Client: This site mixes exposed leucines with acidic side chains and arginines, so an antibody must cover greasy patches while satisfying opposite charges close together. The target is an Actinomycetes protein annotated as polyketide cyclase / dehydrase and lipid transport.

Target sequence: MLDLRCELDDAGVNAATSVRTLNGDGIVAWADSLAESFYGWDGLRSWQSLDHDLRIDATHDGRGHVSLRFAIRGPRGYEPEAWEASVVVTLDSGEDMRRLVAELTELVS

Starting antibody Fv: VH: QITLKESGPTLVKPTQTLTLTCTFSGFSLSTDVVFISWIRQPPGKALEWLALIWGNDNKDNNPSLKSRLTVTKDTSKNQVVLTMTNMDPVDTATYYCARIHHFLILDYWGQGTLVTVSS VL: DIQMTQSPSSLSTSVGDRVTITCRASQGISNYLAWYQQKPGKAPKLLIYEASKLESGVASRFSGSGSGTDFTFTISSLQPEDVATYFCQQYYDYPATFGQGTKLEIK

Here is the predicted structure of the unmutated complex.
């Protein structure tokens, strides 16, 4: 198991949770598939950690931008009464996405 | 109504490859963030986790068996397939597929299928 | 792998009795422990998770306690329908591993 600390910090939002994974729960391969889809995809592509502490929803505008919604839940993400917080980050579909994959690869290695 | 069912051969010879299919209903790997796992139980022994697969095509095999196991899915048919190579009499067990809803906890199980490995 | 050792291997007791089953982990697993019931010829059923939390629809006579390495499962008043094998599962680390089971019978 690999435990990650996930922190969201945006104007007026500050939240953190611990995210328990099986060696990253395939986040690197998932993110790489997004980076490889440079020209875009239809609809929503999602990833979620095994214990539901972190969810990432990805959309592509077809014009070189990927929007990633990071949603965290705690203290136990699967509980009905868990709190939730989210932020949206927009990345360039090329350079920013490749950098994200590289950073995630280093994090789970 | 959530159900899972294992299907495949009940008798396999040593060295052969076992292929088991899990057919499920009442949920979807394409629209739900849900996982399917394979577990076995040798006669009179503890359950052993074999492998799991996510709806987004991620897989994780038990490290002690990793080279022998392949898990694939067909989301349109609501099926997950386990392939286990080089079967041996010690692999005789009841094989289950089960749903992981969260926390590596198995909330719904198939009825199980006994696979006997003998000459 | 984390080994899970259950005690006792089998138990025979009377309706209405208190039943206690223990599970020991080979290393600390915090509260990442589940208990399952498996009736003869049936698939296992989840009873308890996080060492002490009852799964929805599970009778209140079932309970669990413990953390770290030593865990206890209790049936406060045994009922005829509780004849089954009970086993623990750690889900602290992969692969998730199971106790060998405790076969519970009625005298």
């Amino acid at each position: 198991m690999l435990d990650l600390r996930c922190e969201l910090d945006d104007a007026g939002v500050n939240a953190a949770t611990s995210v328990r994974t099986l060696n990253g729960d395939g986040i690197v391969a998932w993110a790489d598939s997004l980076a490889e889809s440079f020209y875009g995809w239809d609809g929503l592509r999602s990833w979620q950690s095994l214990d539901h502490d972190l969810r990432i929803d990805a959309t592509h505008d077809g014009r070189g931008h990927v929007s990633l919604r990071f949603a965290i839940r705690g203290p136990r993400g699967y509980e009905p009464e868990a709190w939730e917080a989210s932020v949206v980050v927009t990345l360039d579909s090329g350079e920013d996405m490749r950098r994200l994959v590289a950073e995630l690869t280093e994090l789970v290695s | 109504q959530i159900t899972l069912k294992e299907s495949g051969p009940t008798l396999v010879k040593p060295t052969q490859t076992l292929t088991l299919t899990c057919t499920f209903s009442g949920f979807s790997l394409s629209t739900d963030v849900v996982f399917i796992s394979w577990i076995r139980q040798p006669p009179g022994k503890a359950l052993e986790w074999l492998a799991l697969i996510w709806g987004n095509d991620n897989k994780d095999n038990n490290p002690s068996l990793k080279s022998r196991l392949t898990v694939t899915k067909d989301t349109s048919k609501n099926q997950v397939v386990l392939t286990m190579t080089n079967m041996d009499p010690v692999d005789t067990a009841t094989y289950y597929c089960a749903r992981i809803h969260h926390f590596l906890i198995l909330d719904y199980w198939g009825q199980g299928t006994l696979v006997t490995v003998s000459s | 792998d984390i080994q899970m050792t259950q005690s006792p291997s089998s138990l025979s007791t009377s309706v209405g009795d208190r039943v206690t089953i223990t599970c020991r982990a080979s290393q600390g697993i915090s509260n990442y422990l589940a208990w399952y019931q498996q009736k003869p010829g049936k698939a296992p059923k989840l009873l308890i998770y996080e060492a002490s939390k009852l799964e929805s629809g599970v009778a209140s006579r079932f309970s669990g306690s413990g953390s770290g390495t030593d865990f206890t499962f209790t049936i406060s008043s045994l009922q005829p329908e509780d004849v089954a094998t009970y086993f623990c599962q750690q889900y602290y680390d992969y692969p998730a591993t199971f106790g060998q089971g405790t076969k519970l019978e009625i005298k």

Consultant: All structures and effects on binding here are computed, with nothing measured experimentally. H: and L: mark the heavy and light chains, target residues have no prefix, and numbering is sequential along each chain.

Client: What happens in the first trial, with L:Y91N and L:D93N?

Consultant: Predicted binding is about the same, so the starting design stays. L:N91 keeps the hydrogen bond to R20, which uses the antibody's backbone. L:N93 rests against M1 instead of bonding to its backbone.

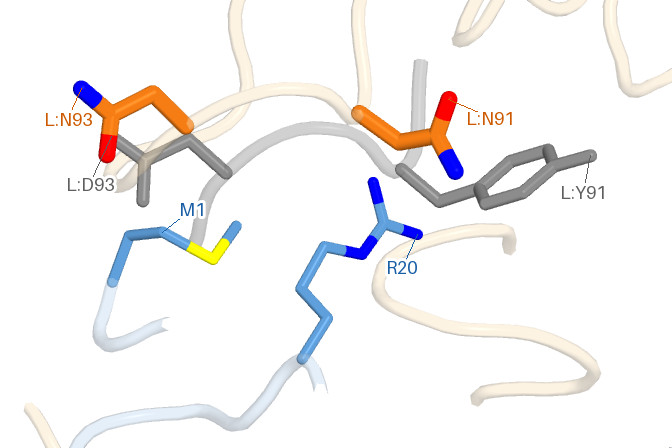
L:Y91N and L:D93N near M1 and R20, with old side chains gray, new ones orange and target residues blue. Only one of the repeated predictions is pictured each time, with dashes for its possible hydrogen bonds; the description keeps to bonds found in a majority of the models.

Client: And L:Y91S with L:D93P?

Consultant: The modelled interface deteriorates. The original residues bond to R20 and M1, but this variant cannot be placed reliably, so its contacts offer no explanation.

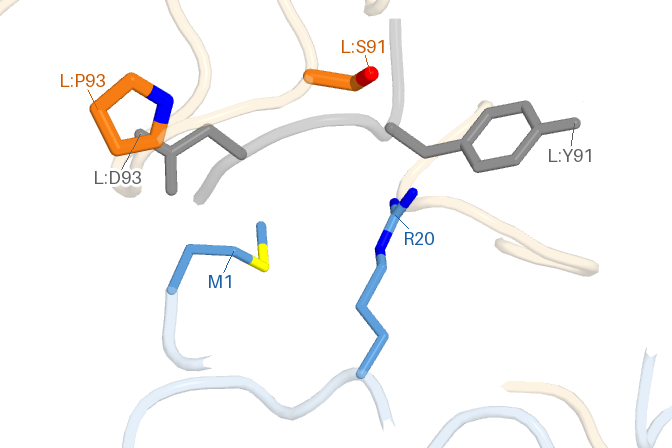
L:Y91S and L:D93P with M1 and R20.

Client: What about H:N56D, H:L104G and L:Y32F?

Consultant: They are predicted to impair binding severely. They remove the leucine covering L50, take the hydroxyl off the ring against R20, and add charge near W30. With the pose uncertain, no single cause emerges.

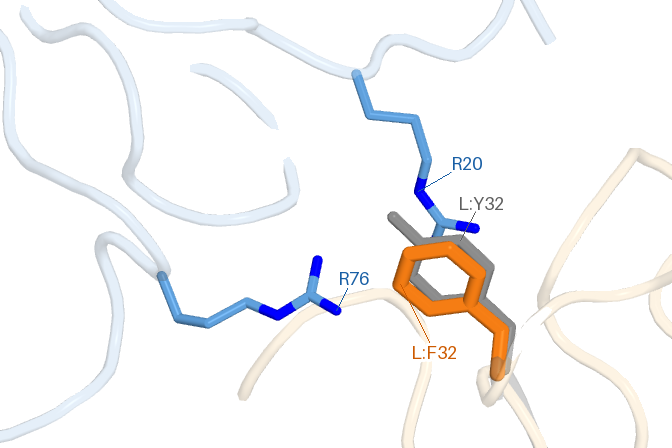
L:Y32F near R20 and R76, overlaid on the earlier design's pose.

Client: How do H:D60E and H:F103S fare?

Consultant: The modelled interface improves greatly, making this the best design so far. In CDR-H3, serine gives up phenylalanine's packing on R20, D51 and Y78, but keeps the backbone bond to D51 and adds another through its hydroxyl. The longer H:E60 reaches N23 for a hydrogen bond and lies against L22, as H:W54 now does. Either mutation could drive the gain.

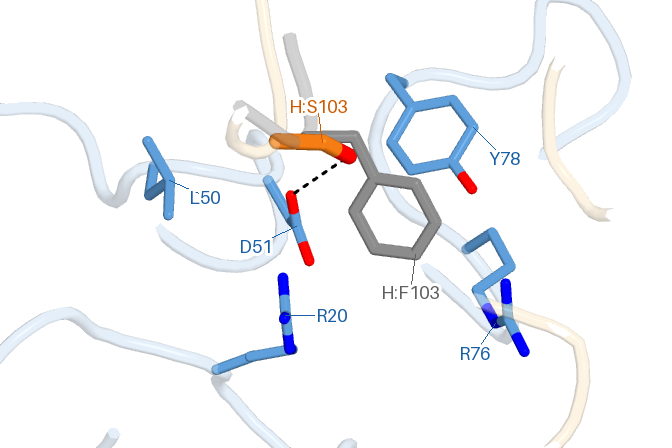
H:F103S among R20, D51 and Y78.

Client: On that design, what do H:L52V, L:N31G and L:Y91L do?

Consultant: They are predicted to impair binding. Glycine loses the hydrogen bond to R76, and L:L91 no longer bonds to R20. H:V52 falls short of L22, and H:W54 and H:E60 also leave it, although H:L104 moves in.

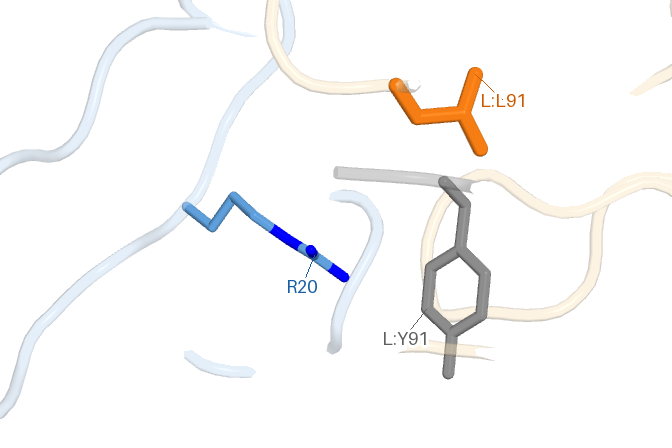
L:Y91L beside R20.

Client: What about H:F35Y, H:W54N and L:N31D?

Consultant: Predicted binding improves substantially, and all three carry forward. H:Y35 still covers L50, adds L22, and offers its hydroxyl to D25. H:N54 trades bulky packing for a bond to the D25 backbone, while its CDR-H2 neighbours settle onto L22 and G26, perhaps because there is more room. L:D31 turns a hydrogen bond with R76 into a salt bridge.

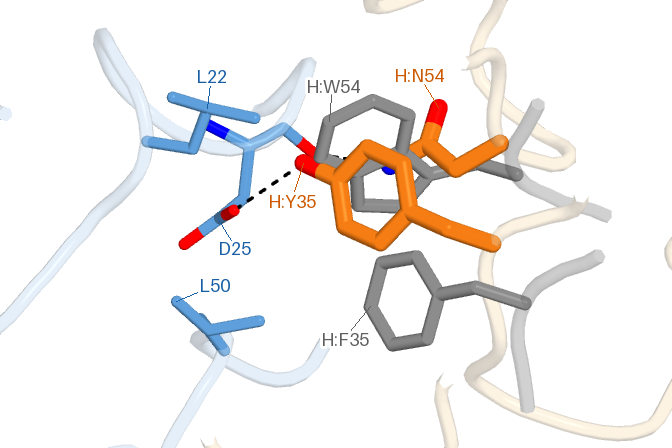
H:F35Y and H:W54N with L22, D25 and L50.

Client: And H:N58M, L:Y49L and L:Y94T?

Consultant: The prediction hardly moves, so none is kept. Methionine replaces a bond to the L22 backbone with packing along L22, N23 and D25, possibly offsetting threonine's looser contact with L22. Framework position L:49 only grazes Y78 either way.

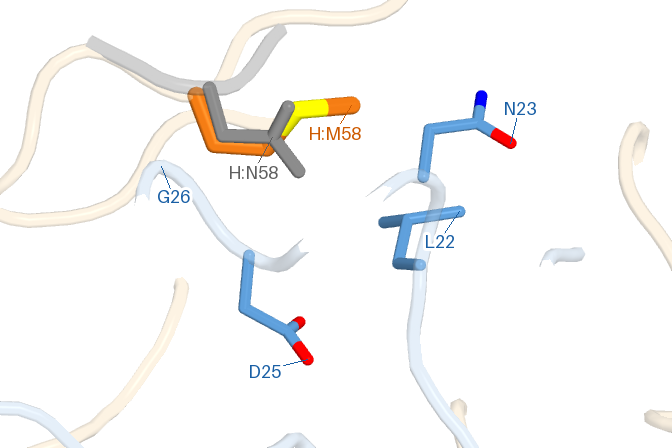
H:N58M alongside L22, N23 and D25.

Client: What follows from H:L104V, L:Y32N and L:Y49N?

Consultant: The modelled interface deteriorates. The shorter valine retains M1 but loses L50, L:N32 hydrogen-bonds to R20 where a ring lay against it, and L:N49 makes no lasting contact. Lost packing plausibly outweighs the new bond.

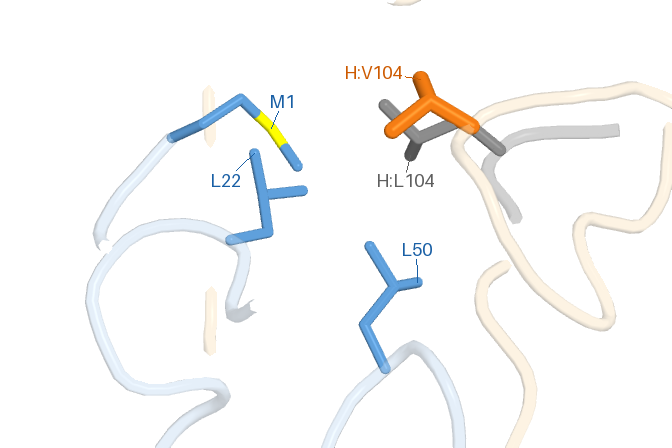
H:L104V with M1, L22 and L50.

Client: How about H:Y35G with L:D31L?

Consultant: This pair is predicted to impair binding sharply. Glycine abandons L22, L50 and D25, and CDR-H2 loses its bonds to the target backbone. Leucine cannot replace the salt bridge to R76.

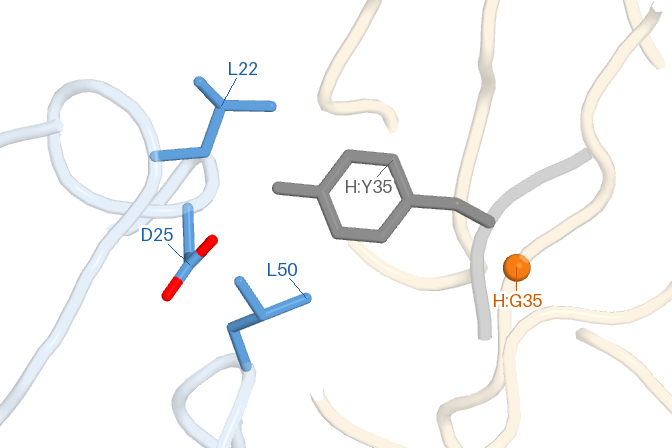
H:Y35G near L22, D25 and L50.

Client: And H:Y35V, H:I100L and L:D93I?

Consultant: Predicted binding is impaired. Valine also loses the tyrosine's contacts, and the same CDR-H2 bonds vanish, suggesting that H:Y35 supports that loop's fit. H:100 remains marginal at L50, while L:I93 swaps a hydrogen bond to M1 for packing.

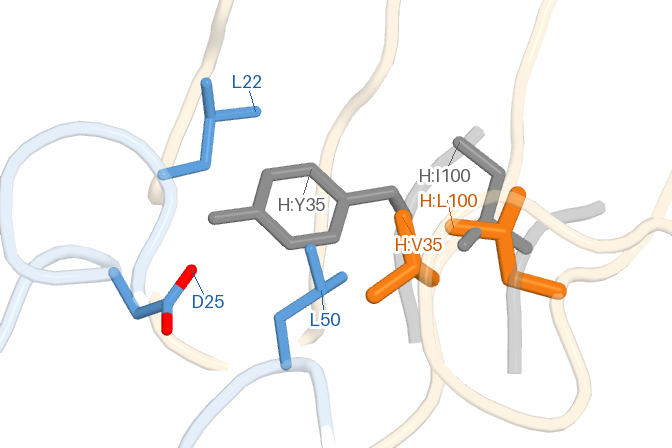
H:Y35V and H:I100L with L22, D25 and L50.

Client: What do H:V33G, L:D31N and L:Y92D give?

Consultant: The modelled interface holds level, and the best design so far stays. The R76 salt bridge and a backbone bond to R20 disappear. Glycine loosens contact with Q48, but neighbouring H:D32 settles along the strand from S46 to Q48, which may compensate.

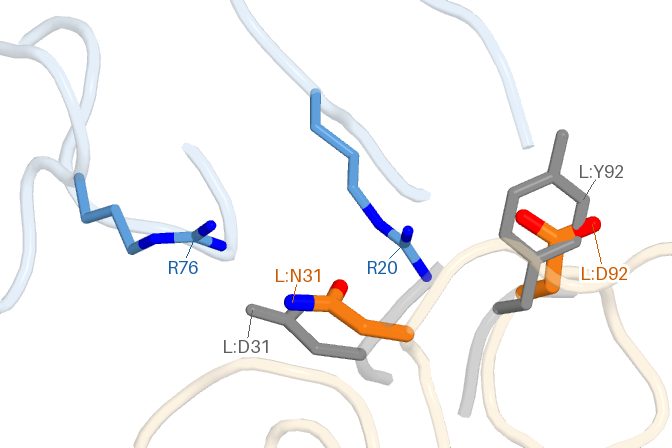
L:Y92D and L:D31N with R20 and R76.

Client: Suppose H:V33G comes with H:N56D and H:S103T?

Consultant: That combination is predicted to impair binding. Threonine keeps the D51 bonds and adds others to R20 and L50, so its contacts do not explain the decline. Glycine again loosens Q48, and H:D56 leaves G26, perhaps because an acid is unwelcome near D25.

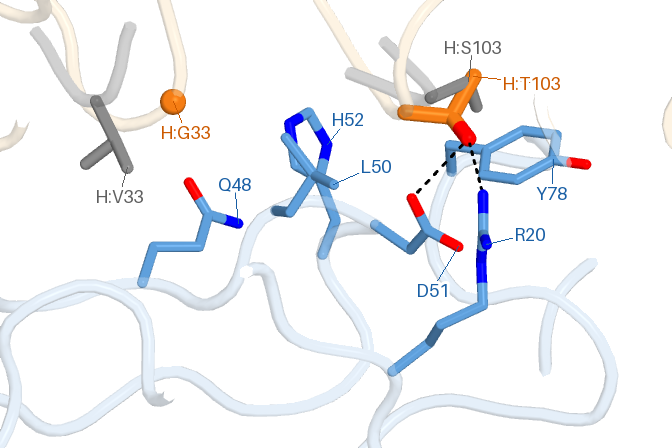
H:S103T and H:V33G with R20, Q48, L50 and D51.

Client: What about H:N58D, L:D93N and L:Y94T?

Consultant: Here the modelled interface deteriorates. H:D58 bonds to the backbone of D25 instead of L22, putting negative charges close together, and H:N54 loses its own bond. Repulsion is a plausible cause, though L:T94 also covers L22 less. L:N93 preserves the M1 bond.

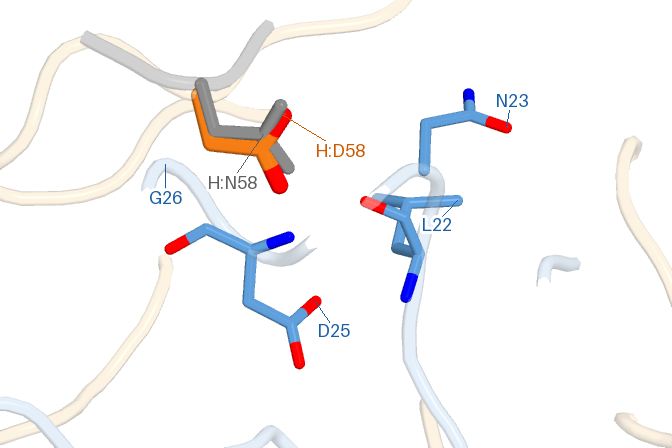
H:N58D beside L22, D25 and G26.

Client: And H:V33G with L:E50Q and L:Y91N?

Consultant: These are predicted to improve binding, giving a new best design so far. Glutamine still lies against R76 and bonds to Y78, without placing an acid near E79. That relief may outweigh losing its R76 salt bridge and the one between L:K53 and E79. H:G33 only brushes Q48, and L:N91 keeps its R20 bond. No trial isolates these contributions.

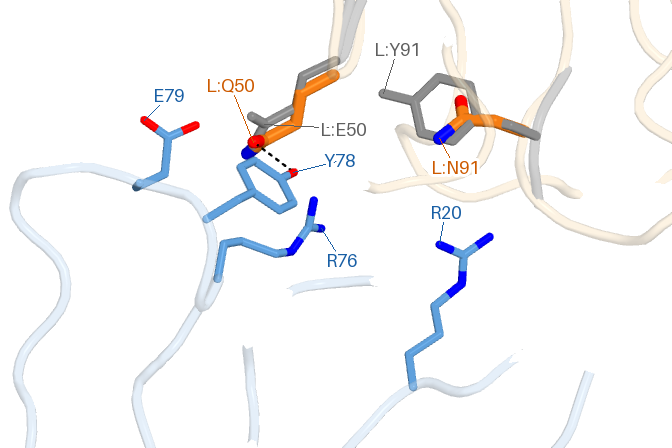
L:E50Q and L:Y91N with R20, R76, Y78 and E79.

Client: How do H:H101Y and L:Y32W compare with that?

Consultant: Predicted binding is essentially unchanged, and neither is adopted. Tyrosine reproduces histidine's packing and backbone bond at H52. Tryptophan spreads from R20 onto D51, R76 and Y78, with no evident net benefit.

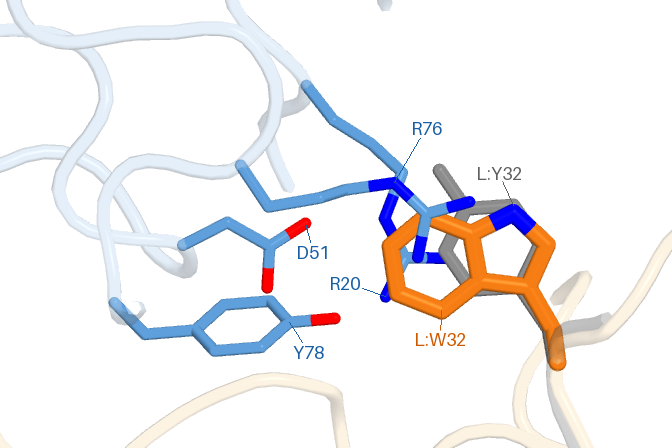
L:Y32W among R20, D51, R76 and Y78.

Client: What of H:D32N, H:Y35W and H:H101R?

Consultant: The modelled interface deteriorates badly. Tryptophan still covers L50 but loses L22 and the hydrogen bond to D25, and H:N54 loses its bond too. Arginine largely lets go of H52. H:N32 stays on the strand, so it seems the least likely cause.

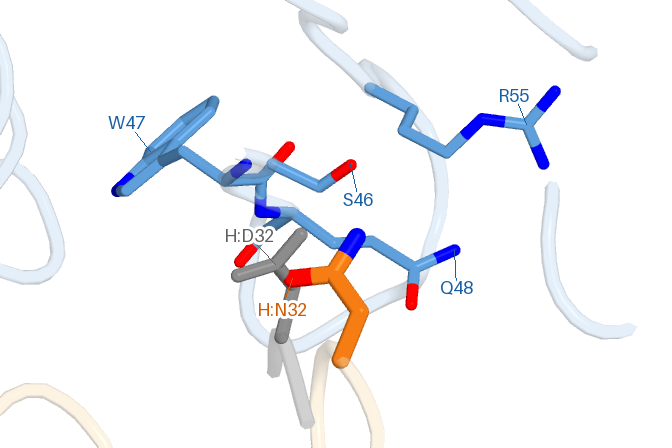
H:D32N along S46, W47 and Q48.

Client: And H:D32N paired with H:N56F?

Consultant: There is little predicted difference, so neither carries forward. H:N32 keeps the strand packing but loses the Q48 bond. Phenylalanine retains G26 and W30 and adds W47.

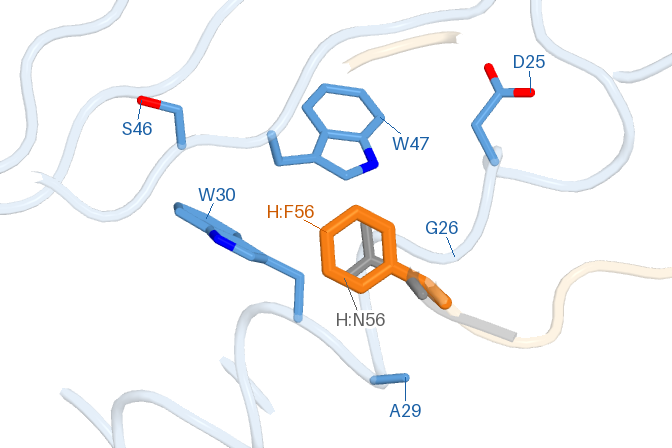
H:N56F near G26, W30 and W47.

Client: What happens with H:G33T, H:L52Y and H:S103Y?

Consultant: Together they are predicted to impair binding. Threonine gains packing on Q48 and L50, and H:Y52 adds a bond to N23. However, H:Y103 lies toward M1 and R20 through L22, giving up serine's side-chain bond to D51, while H:H101 loses H52. Bulk may displace CDR-H3.

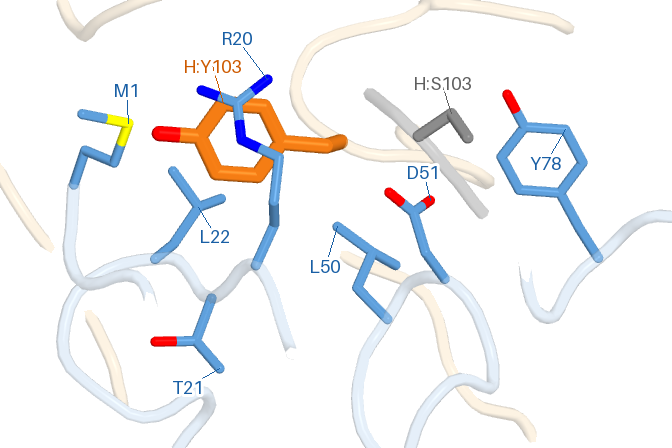
H:S103Y with M1, R20, L22 and D51.

Client: Which design comes out best overall?

Consultant: The one carrying H:V33G, H:F35Y, H:W54N, H:D60E, H:F103S, L:N31D, L:E50Q and L:Y91N. Its predicted binding is far better than the starting design's, and its interface is modelled with confidence.

Its sequence: VH: QITLKESGPTLVKPTQTLTLTCTFSGFSLSTDGVYISWIRQPPGKALEWLALINGNDNKENNPSLKSRLTVTKDTSKNQVVLTMTNMDPVDTATYYCARIHHSLILDYWGQGTLVTVSS VL: DIQMTQSPSSLSTSVGDRVTITCRASQGISDYLAWYQQKPGKAPKLLIYQASKLESGVASRFSGSGSGTDFTFTISSLQPEDVATYFCQQNYDYPATFGQGTKLEIK

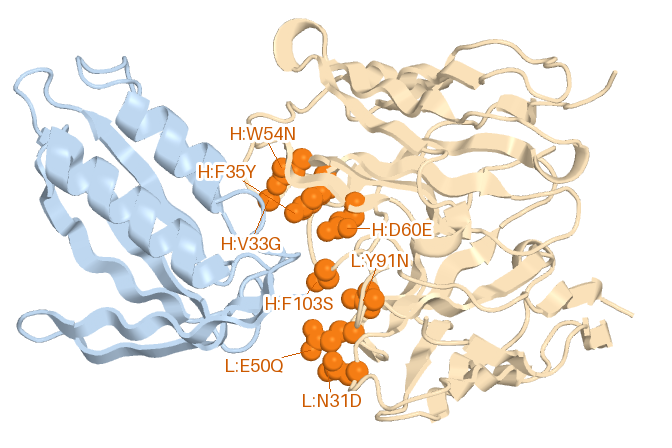
The whole complex, with the target pale blue, the antibody pale orange and side chains that differ from the start as orange spheres.

Client: So what does this target want from a binder?

Consultant: The predictions favor tyrosine at H:35, spanning L22 and L50 while bonding to D25, with leucines at H:52 and H:104 covering the same greasy residues. Around them they favor compact hydrogen-bonding groups: asparagines at H:54 and H:58 for the exposed loop backbone, and serine at H:103 for D51. Glutamate at H:60 reaches N23. On the light chain, they favor an aromatic L:32 against R20, aspartate at L:31 for R76, and neutral glutamine at L:50 near E79.

Because the mutations come in groups, these preferences are inferences. The modelled results argue against replacing H:Y35, shortening H:L104, putting a ring at H:103, or placing acids at H:56 and H:58 beside the D25 loop.